The starting design is a 119-residue nanobody with no reliably placed position on its target, a type IV Mrr restriction endonuclease domain-containing protein from Thermococcus. All structures and binding outcomes here are computed predictions, and none comes from an assay. Residues are numbered sequentially along each chain, not by an antibody scheme.

Target sequence: MEVLEIKVKSLLKEAEELCALHGFRAVREFRSKDGSRIDLVILKEDGKVLAVEFENSYKWIKQRILYNAVKAKRAGFNRLVIVYPFNNDPLSRSWVEEYVKDELGVELILVKPDGFLSTLKESLKVKDQ

Starting nanobody sequence: QVKLEESGGGLVQAGRSLRLSCAASEHLDNFGIMGWFRQAPGKERESVAVINVGGGSTSYADSVKGRFTISRDNAKKTLYLQMNSLKPEDTAVYYCAADRNDPYSRWSWGQGTQVTVSS

This is the structural model for those sequences.
Amino acid sequence: MEVLEIKVKSLLKEAEELCALHGFRAVREFRSKDGSRIDLVILKEDGKVLAVEFENSYKWIKQRILYNAVKAKRAGFNRLVIVYPFNNDPLSRSWVEEYVKDELGVELILVKPDGFLSTLKESLKVKDQ
Amino acid sequence: QVKLEESGGGLVQAGRSLRLSCAASEHLDNFGIMGWFRQAPGKERESVAVINVGGGSTSYADSVKGRFTISRDNAKKTLYLQMNSLKPEDTAVYYCAADRNDPYSRWSWGQGTQVTVSS
């Protein structure tokens, strides 16, 4: 928890700079029209590219990921990155992953904090985004 | 809408230095990120340097790292780009830009200042 909280502040700053250098906008604490909030979103002009949520606890993680995917979809995002620090598989033996991919149509990417910036770089280089 | 006005461009010999200034019509703390971009003839506009206003951290395009420095003066509402060891390939129109941390706004741009680097 404590390590992730400190790292998130640094990761957000690096993400904002990386996005700006590549013609994207990173917006923290994004407020959707329905009043919900997403930790970080990435936009390109009028297009929605990626939603990001930072999850520091394994407690209720499946419910949180499902809720995050619904929030992202409702806000117009079809890709969601979940950044998590813990070692347990967040979606082990869960119907949530299949539902998010198959029924909501949201690409779900699970990454550790040390893999977040490289994942972001890969996402920003996709031409069809 | 914020107004951004660049100055300090001109013709300069390769190896020399220029300092660009960008005067903003409002306090710089109103923005999340500010930066310098450039567009050479026949090319797309590219980022040069950005600064995260809240924390002061900076990032640079690979082509200018070690030569260019972005900075700001909050009292003067001014963003700077110090350009050292200039090369002919740095020839471009340089634009100042600012972005609020607001999903419903867009980048604000200045009108640009020409930098021409001769051999």

Mutant 1, p.Ser57Pro/p.Arg106Leu, ranks worse than the starting design. The changes stiffen the binder's CDR2 loop and remove a positive charge from CDR3. Neither design docks reliably, so contacts cannot explain the difference.

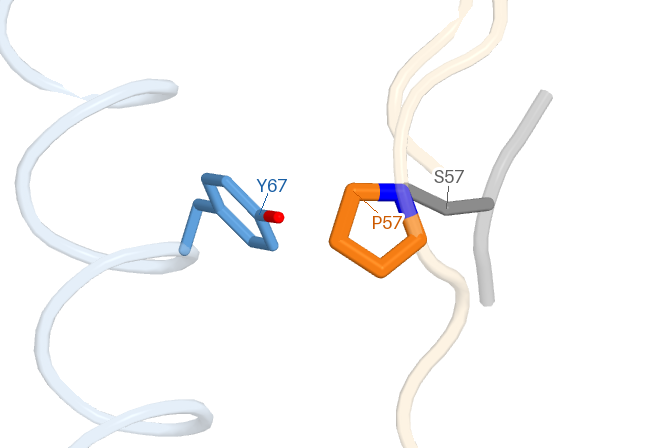
p.Ser57Pro near target Tyr67, with the old binder laid onto the new pose; in close-ups the old side chain is gray, the new one orange and target residues blue. Each close-up shows one of several predicted models, with close polar atoms joined by dashes; some don't hold up in repeat predictions, and the text doesn't count them.

Mutant 2, p.Gly55Val/p.Asp99Tyr, gives a predicted loss. It adds bulk to CDR2 and trades a CDR3 acid for an aromatic ring, and the pose stays uncertain.

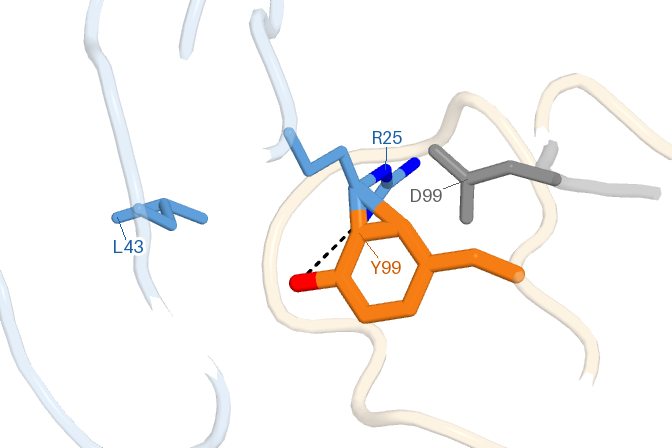
p.Asp99Tyr with target Arg25 and Leu43.

In mutant 3, p.Ser57Asp/p.Ser59Asp/p.Asp102Gly/p.Arg106Lys, predicted binding is reduced. CDR2 becomes more acidic and CDR3 presumably more flexible, but no dependable interface emerges to show why.

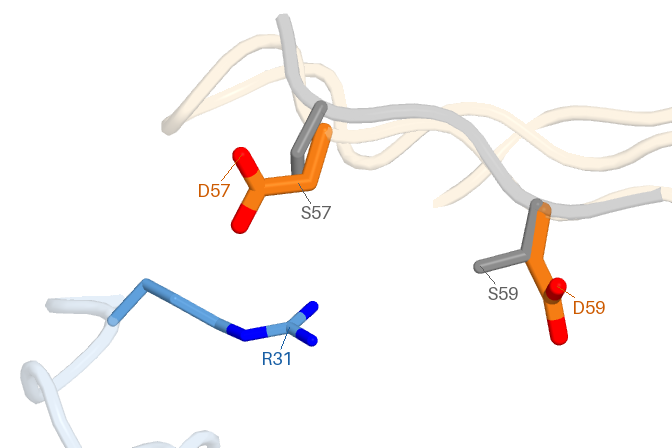
p.Ser57Asp and p.Ser59Asp with target Arg31, the old binder laid onto the new pose.

Mutant 4, p.Ile33Asp/p.Ser105Phe, is computed to be unfavorable. A nonpolar CDR1 side chain becomes charged and a small polar CDR3 residue becomes aromatic. Docking remains unresolved, and the starting design is still the running best.

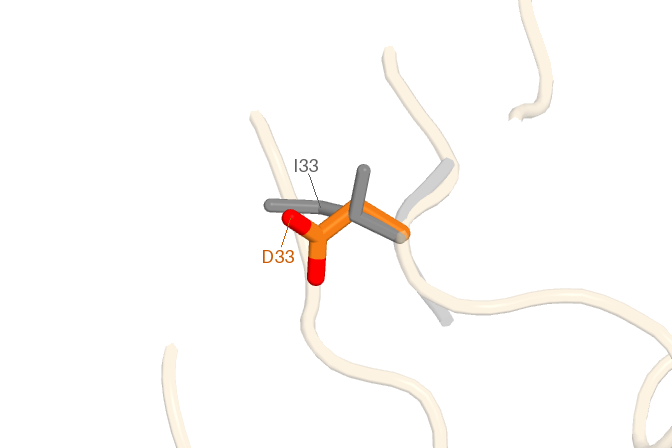
p.Ile33Asp, with the old binder laid onto the new pose and no target residue close enough to draw.

Mutant 5, p.Gly32Asn/p.Ser57Thr/p.Ser59Arg/p.Pro103Glu, ranks better and becomes the running best. The binder now settles against an acidic target helix. Asn32 in CDR1 hydrogen-bonds to target Glu16, and Thr57 in CDR2 to Glu17. Binder Arg59 forms salt bridges with Glu14 and Glu17 and lies against Leu21, while Glu103 in CDR3 meets target Phe30. Matching the glutamates with hydrogen-bond donors and a positive charge plausibly anchors the pose, though no single change can be credited.

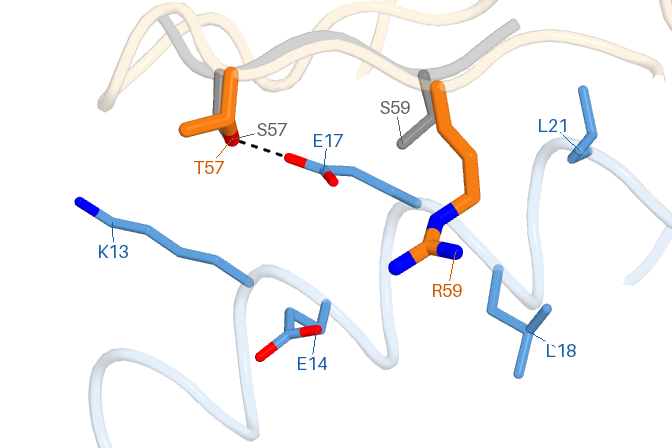
p.Ser59Arg and p.Ser57Thr with target Lys13, Glu14, Glu17, Leu18 and Leu21.

Mutant 6, p.Gly54Val/p.Glu103Pro, gives a large predicted gain, and both changes are carried forward. Where Glu103 met only target Phe30, the restored proline rests against Val27 as well, and binder Asn101 also reaches Val27. A compact nonpolar ring probably suits this hydrophobic strand surface better than a carboxylate. Position 54 in CDR2 has no consistent target contact before or after, but an indirect contribution is possible.

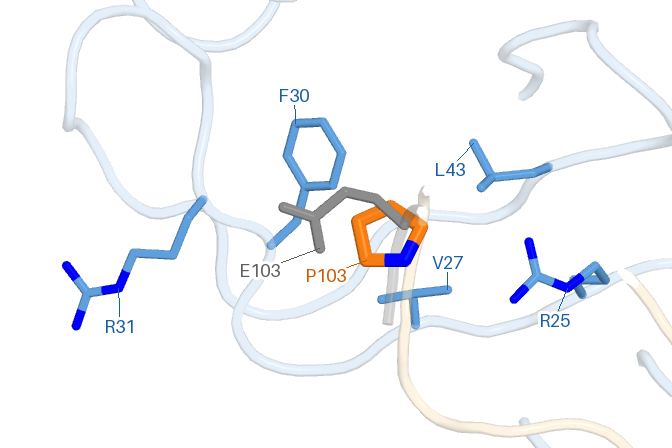
p.Glu103Pro with target Arg25, Val27, Phe30, Arg31 and Leu43.

With mutant 7, p.Val50Leu/p.Tyr104Arg, predicted binding is sharply reduced and the defined pose is lost. Val50 in CDR2 sits against target Glu17, Ala20 and Leu21, where a longer side chain may not fit. Tyr104 in CDR3 only grazes target Arg31 and Lys33, but an arginine there could be repelled by them.

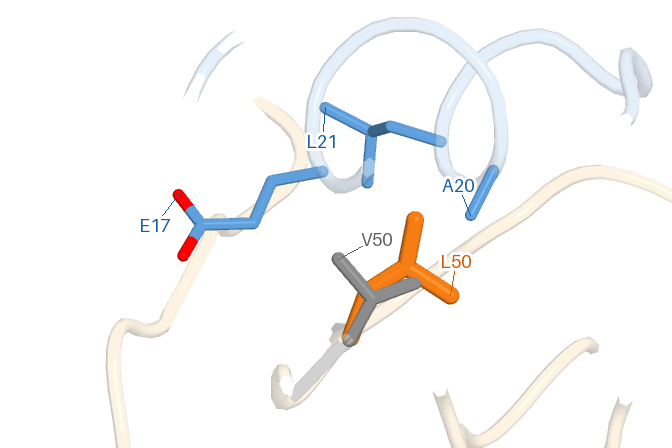
p.Val50Leu laid onto the earlier pose, with target Glu17, Ala20 and Leu21.

Mutant 8, p.Ile33Thr/p.Asn52Phe, ranks far worse and no longer docks reliably. In the running best, Ile33 covers target Glu16, Glu17 and Ala20, while Asn52 in CDR2 hydrogen-bonds to Glu17 and the Lys13 backbone. Threonine offers less nonpolar surface, and a phenyl ring cannot make those bonds, so either change could be responsible.

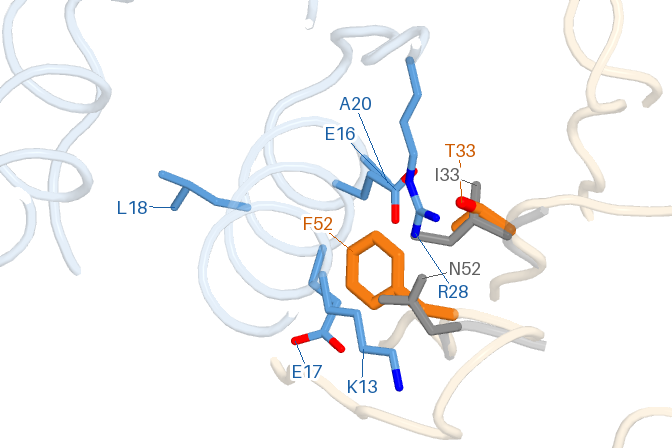
p.Asn52Phe and p.Ile33Thr laid onto the earlier pose, with target Lys13, Glu16, Glu17 and Ala20.

Mutant 9, p.Thr57Ser/p.Arg106Pro, is computed to be unfavorable. Serine keeps the hydrogen bond to target Glu17, but Pro106 gives up a salt bridge to target Asp46. Binder Ile33 loses contact with Ala20. At target Arg25, binder Asp99 loses its packing and Arg100 its backbone hydrogen bond, although Pro103 gains one. The new proline may be reshaping CDR3.

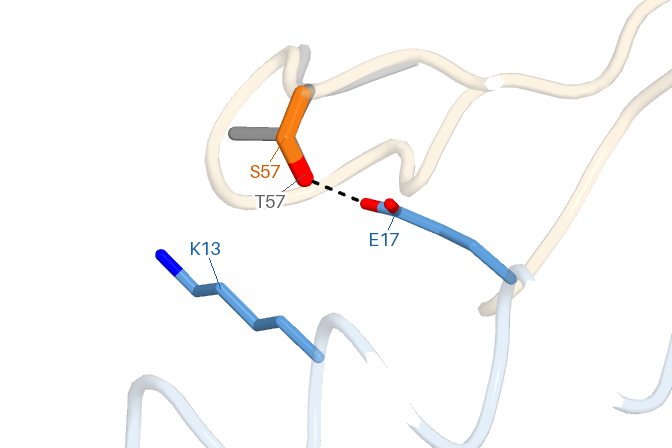
p.Thr57Ser with target Lys13 and Glu17.

Mutant 10, p.Val50Met/p.Asn52Arg/p.Asp99Tyr/p.Asp102Gln, brings a large predicted loss and an uncertain pose. Two CDR2 residues lying against the helix grow larger. In CDR3, tyrosine cannot keep the salt bridge from Asp99 to target Arg25, and Asp102, which bonds to Arg25 through its backbone, loses its charge. These effects cannot be separated.

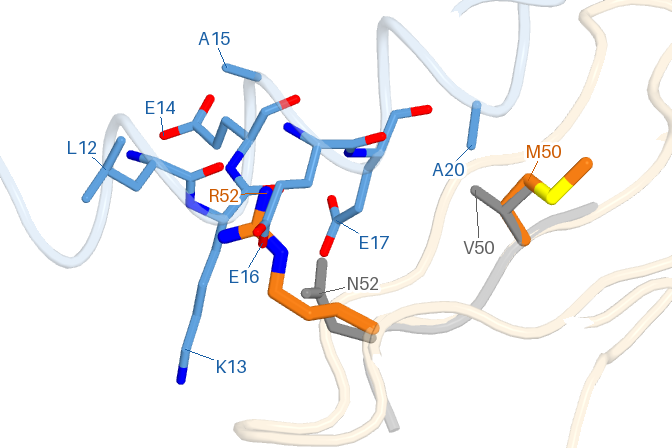
p.Asn52Arg and p.Val50Met laid onto the earlier pose, with target Lys13, Glu16, Glu17 and Ala20.

For mutant 11, p.Thr57Ser/p.Arg59Ser/p.Asn101Pro/p.Arg106Pro, predicted binding is greatly reduced. No reliable pose remains. Serine cannot reproduce the salt bridge from Arg59 to target Glu14 or its reach to Leu21. Proline lacks the amide with which Asn101 can bond to the target Arg28 backbone, and the charge facing target Asp46 also goes. Weakening both the helix and strand contacts is a likely cause.

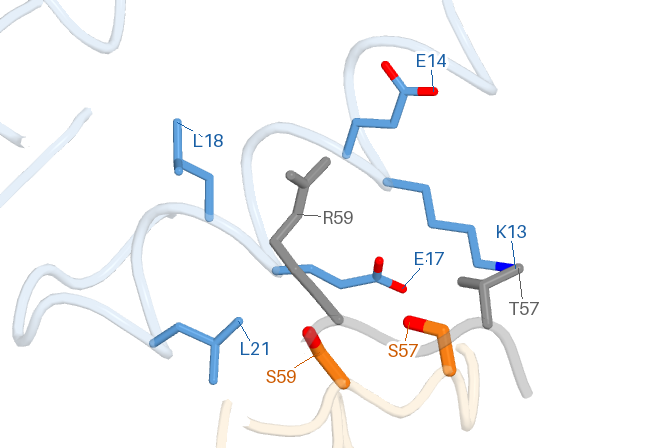
p.Arg59Ser and p.Thr57Ser with target Lys13, Glu14, Glu17, Leu18 and Leu21.

In mutant 12, p.Thr58Gly/p.Arg106Lys, predicted binding is improved, giving a new running best. Thr58 in CDR2 only brushes target Glu17, whereas Gly58 makes a backbone hydrogen bond to it. Binder Asn52 and Thr57 gain backbone bonds to Glu17 too, and the Thr57 side-chain bond is lost. Glycine may let the loop close around this glutamate. Lys106 has no lasting target contact, so the Asp46 salt bridge appears dispensable.

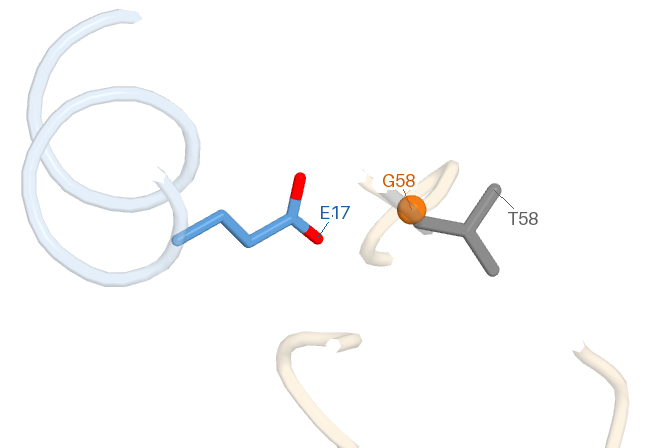
p.Thr58Gly with target Glu17.

Mutant 13, p.Asn52Arg/p.Asn101Trp, ranks far worse. Arg52 turns the hydrogen bond to target Glu16 into a salt bridge, but brings its charge close to target Lys13 and Arg28. Trp101 keeps the Val27 contact and loses those with Arg28. Binder Asn32 and Val54 also lose hydrogen bonds, to Arg28 and Lys13 respectively. Repulsion and lost bonds seem to outweigh the new ion pair and a backbone bond gained between Pro103 and target Arg25.

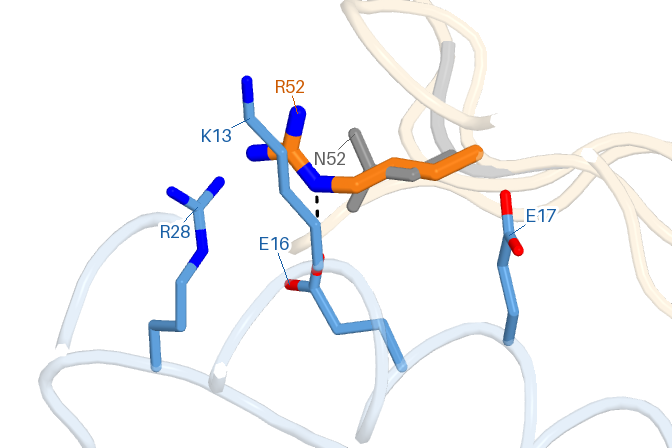
p.Asn52Arg with target Lys13, Glu16, Glu17 and Arg28.

Mutant 14, p.Val50Leu/p.Asn52Ile, is computed to be strongly unfavorable, and its placement becomes uncertain. Leucine may again crowd the surface at target Ala20 and Leu21, and isoleucine has no polar group to replace the Asn52 hydrogen bond to Glu16.

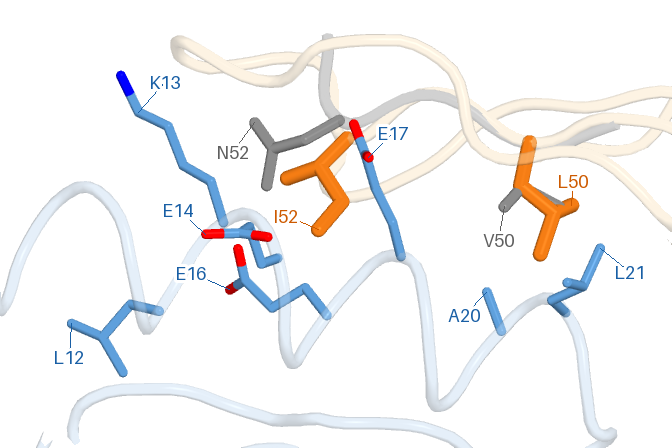
p.Val50Leu and p.Asn52Ile laid onto the earlier pose, with target Lys13, Glu16, Glu17, Ala20 and Leu21.

Mutant 15, p.Asn52His/p.Asp102Trp, gives a predicted loss. His52 preserves the hydrogen bonds to target Glu16 and Glu17, and Trp102 retains the backbone bond to Arg25. Binder Ile33 loses contact with Ala20, perhaps displaced by the added bulk, but the contacts explain little else.

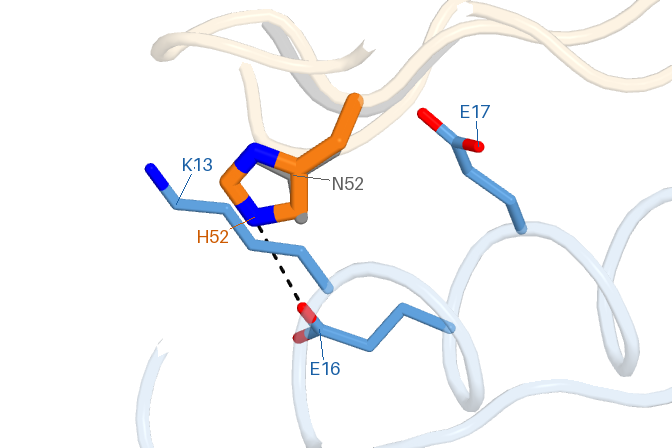
p.Asn52His with target Lys13, Glu16 and Glu17.

Mutant 16, p.Ile51Tyr/p.Pro103Val, ranks far worse. Position 51 in CDR2 only skims target Glu17 with either side chain, while Val103 keeps Phe30 but loses Val27. Binder Ile33, Arg59 and Asn101 lose their packing against target Ala20, Leu21 and Arg28 respectively, suggesting that the whole interface loosens.

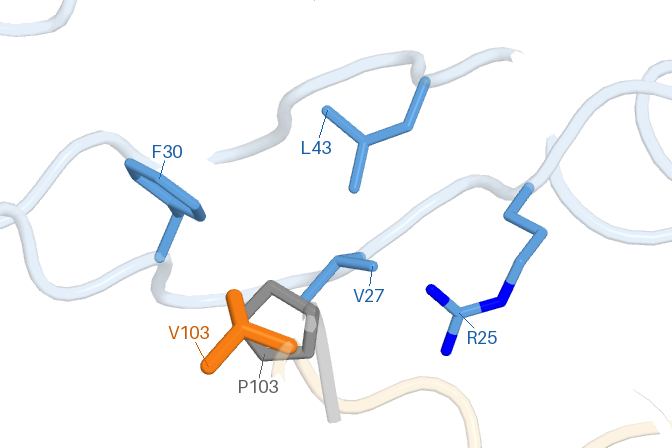
p.Pro103Val with target Arg25, Val27, Phe30 and Leu43.

With mutant 17, p.Asn30Ser/p.Pro103Gly, predicted binding is reduced. Position 30 in CDR1 has no consistent target contact either way. Gly103 only grazes target Arg25 and Val27 and leaves Phe30, so the missing proline ring is the likelier cause. Contacts with target Arg28, Leu21 and Arg25 weaken elsewhere. New salt bridges from binder Arg59 and Lys65 to target Asp128, and a bond from Asn101 to the Ala26 backbone, evidently do not compensate.

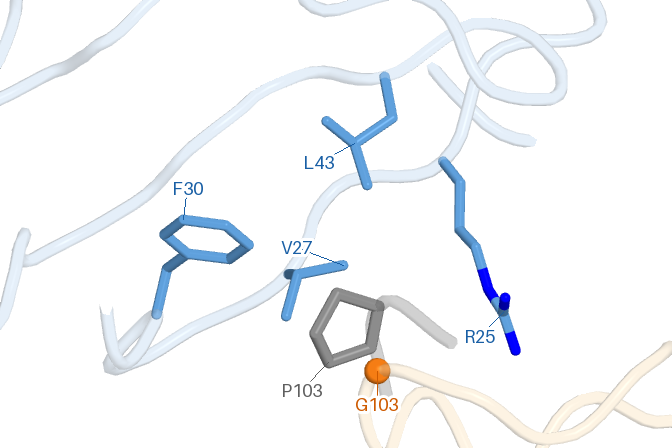
p.Pro103Gly with target Arg25, Val27, Phe30 and Leu43.

The best design overall is mutant 12, which ranks far better than the start and has a confidently modelled interface. It carries p.Gly32Asn/p.Gly54Val/p.Ser57Thr/p.Thr58Gly/p.Ser59Arg/p.Arg106Lys.

Final nanobody sequence: QVKLEESGGGLVQAGRSLRLSCAASEHLDNFNIMGWFRQAPGKERESVAVINVVGGTGRYADSVKGRFTISRDNAKKTLYLQMNSLKPEDTAVYYCAADRNDPYSKWSWGQGTQVTVSS

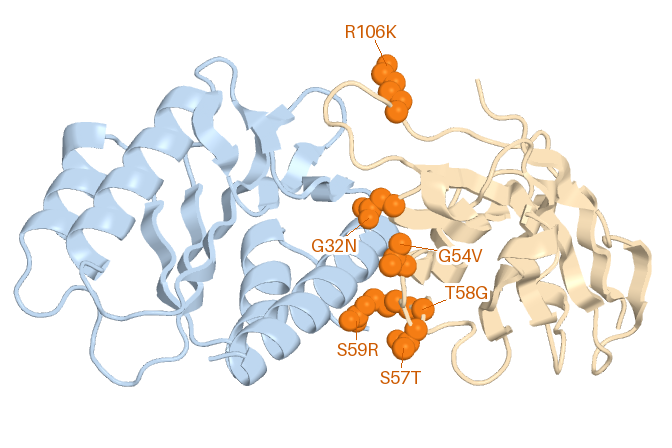
The final complex, with the target pale blue, the binder pale orange and side chains that differ from the start as orange spheres.

The predictions favor a binder that spans the target helix from Lys13 to Leu21 and the strand from Arg25 to Phe30. On the helix, they favor neutral amides at binder positions 32 and 52 for Glu16, a CDR2 backbone that bonds to Glu17 with glycine at 58, and arginine at 59 for Glu14. Compact nonpolar Ile33 and Val50 cover the surface around target Ala20. On the strand, they favor an acid at binder position 99 for Arg25, asparagine at 101 for the Arg28 backbone, and proline at 103 against Val27 and Phe30. Binder Ser105 and Trp107 add further contacts with Arg25.

The predictions disfavor longer side chains at binder position 50, bulky, nonpolar or positive replacements at 52, proline at 106, and giving up the proline at 103. Every mutant combines changes, so these preferences are inferences. Together they suggest that close fit and hydrogen bonding matter more on this surface than additional salt bridges.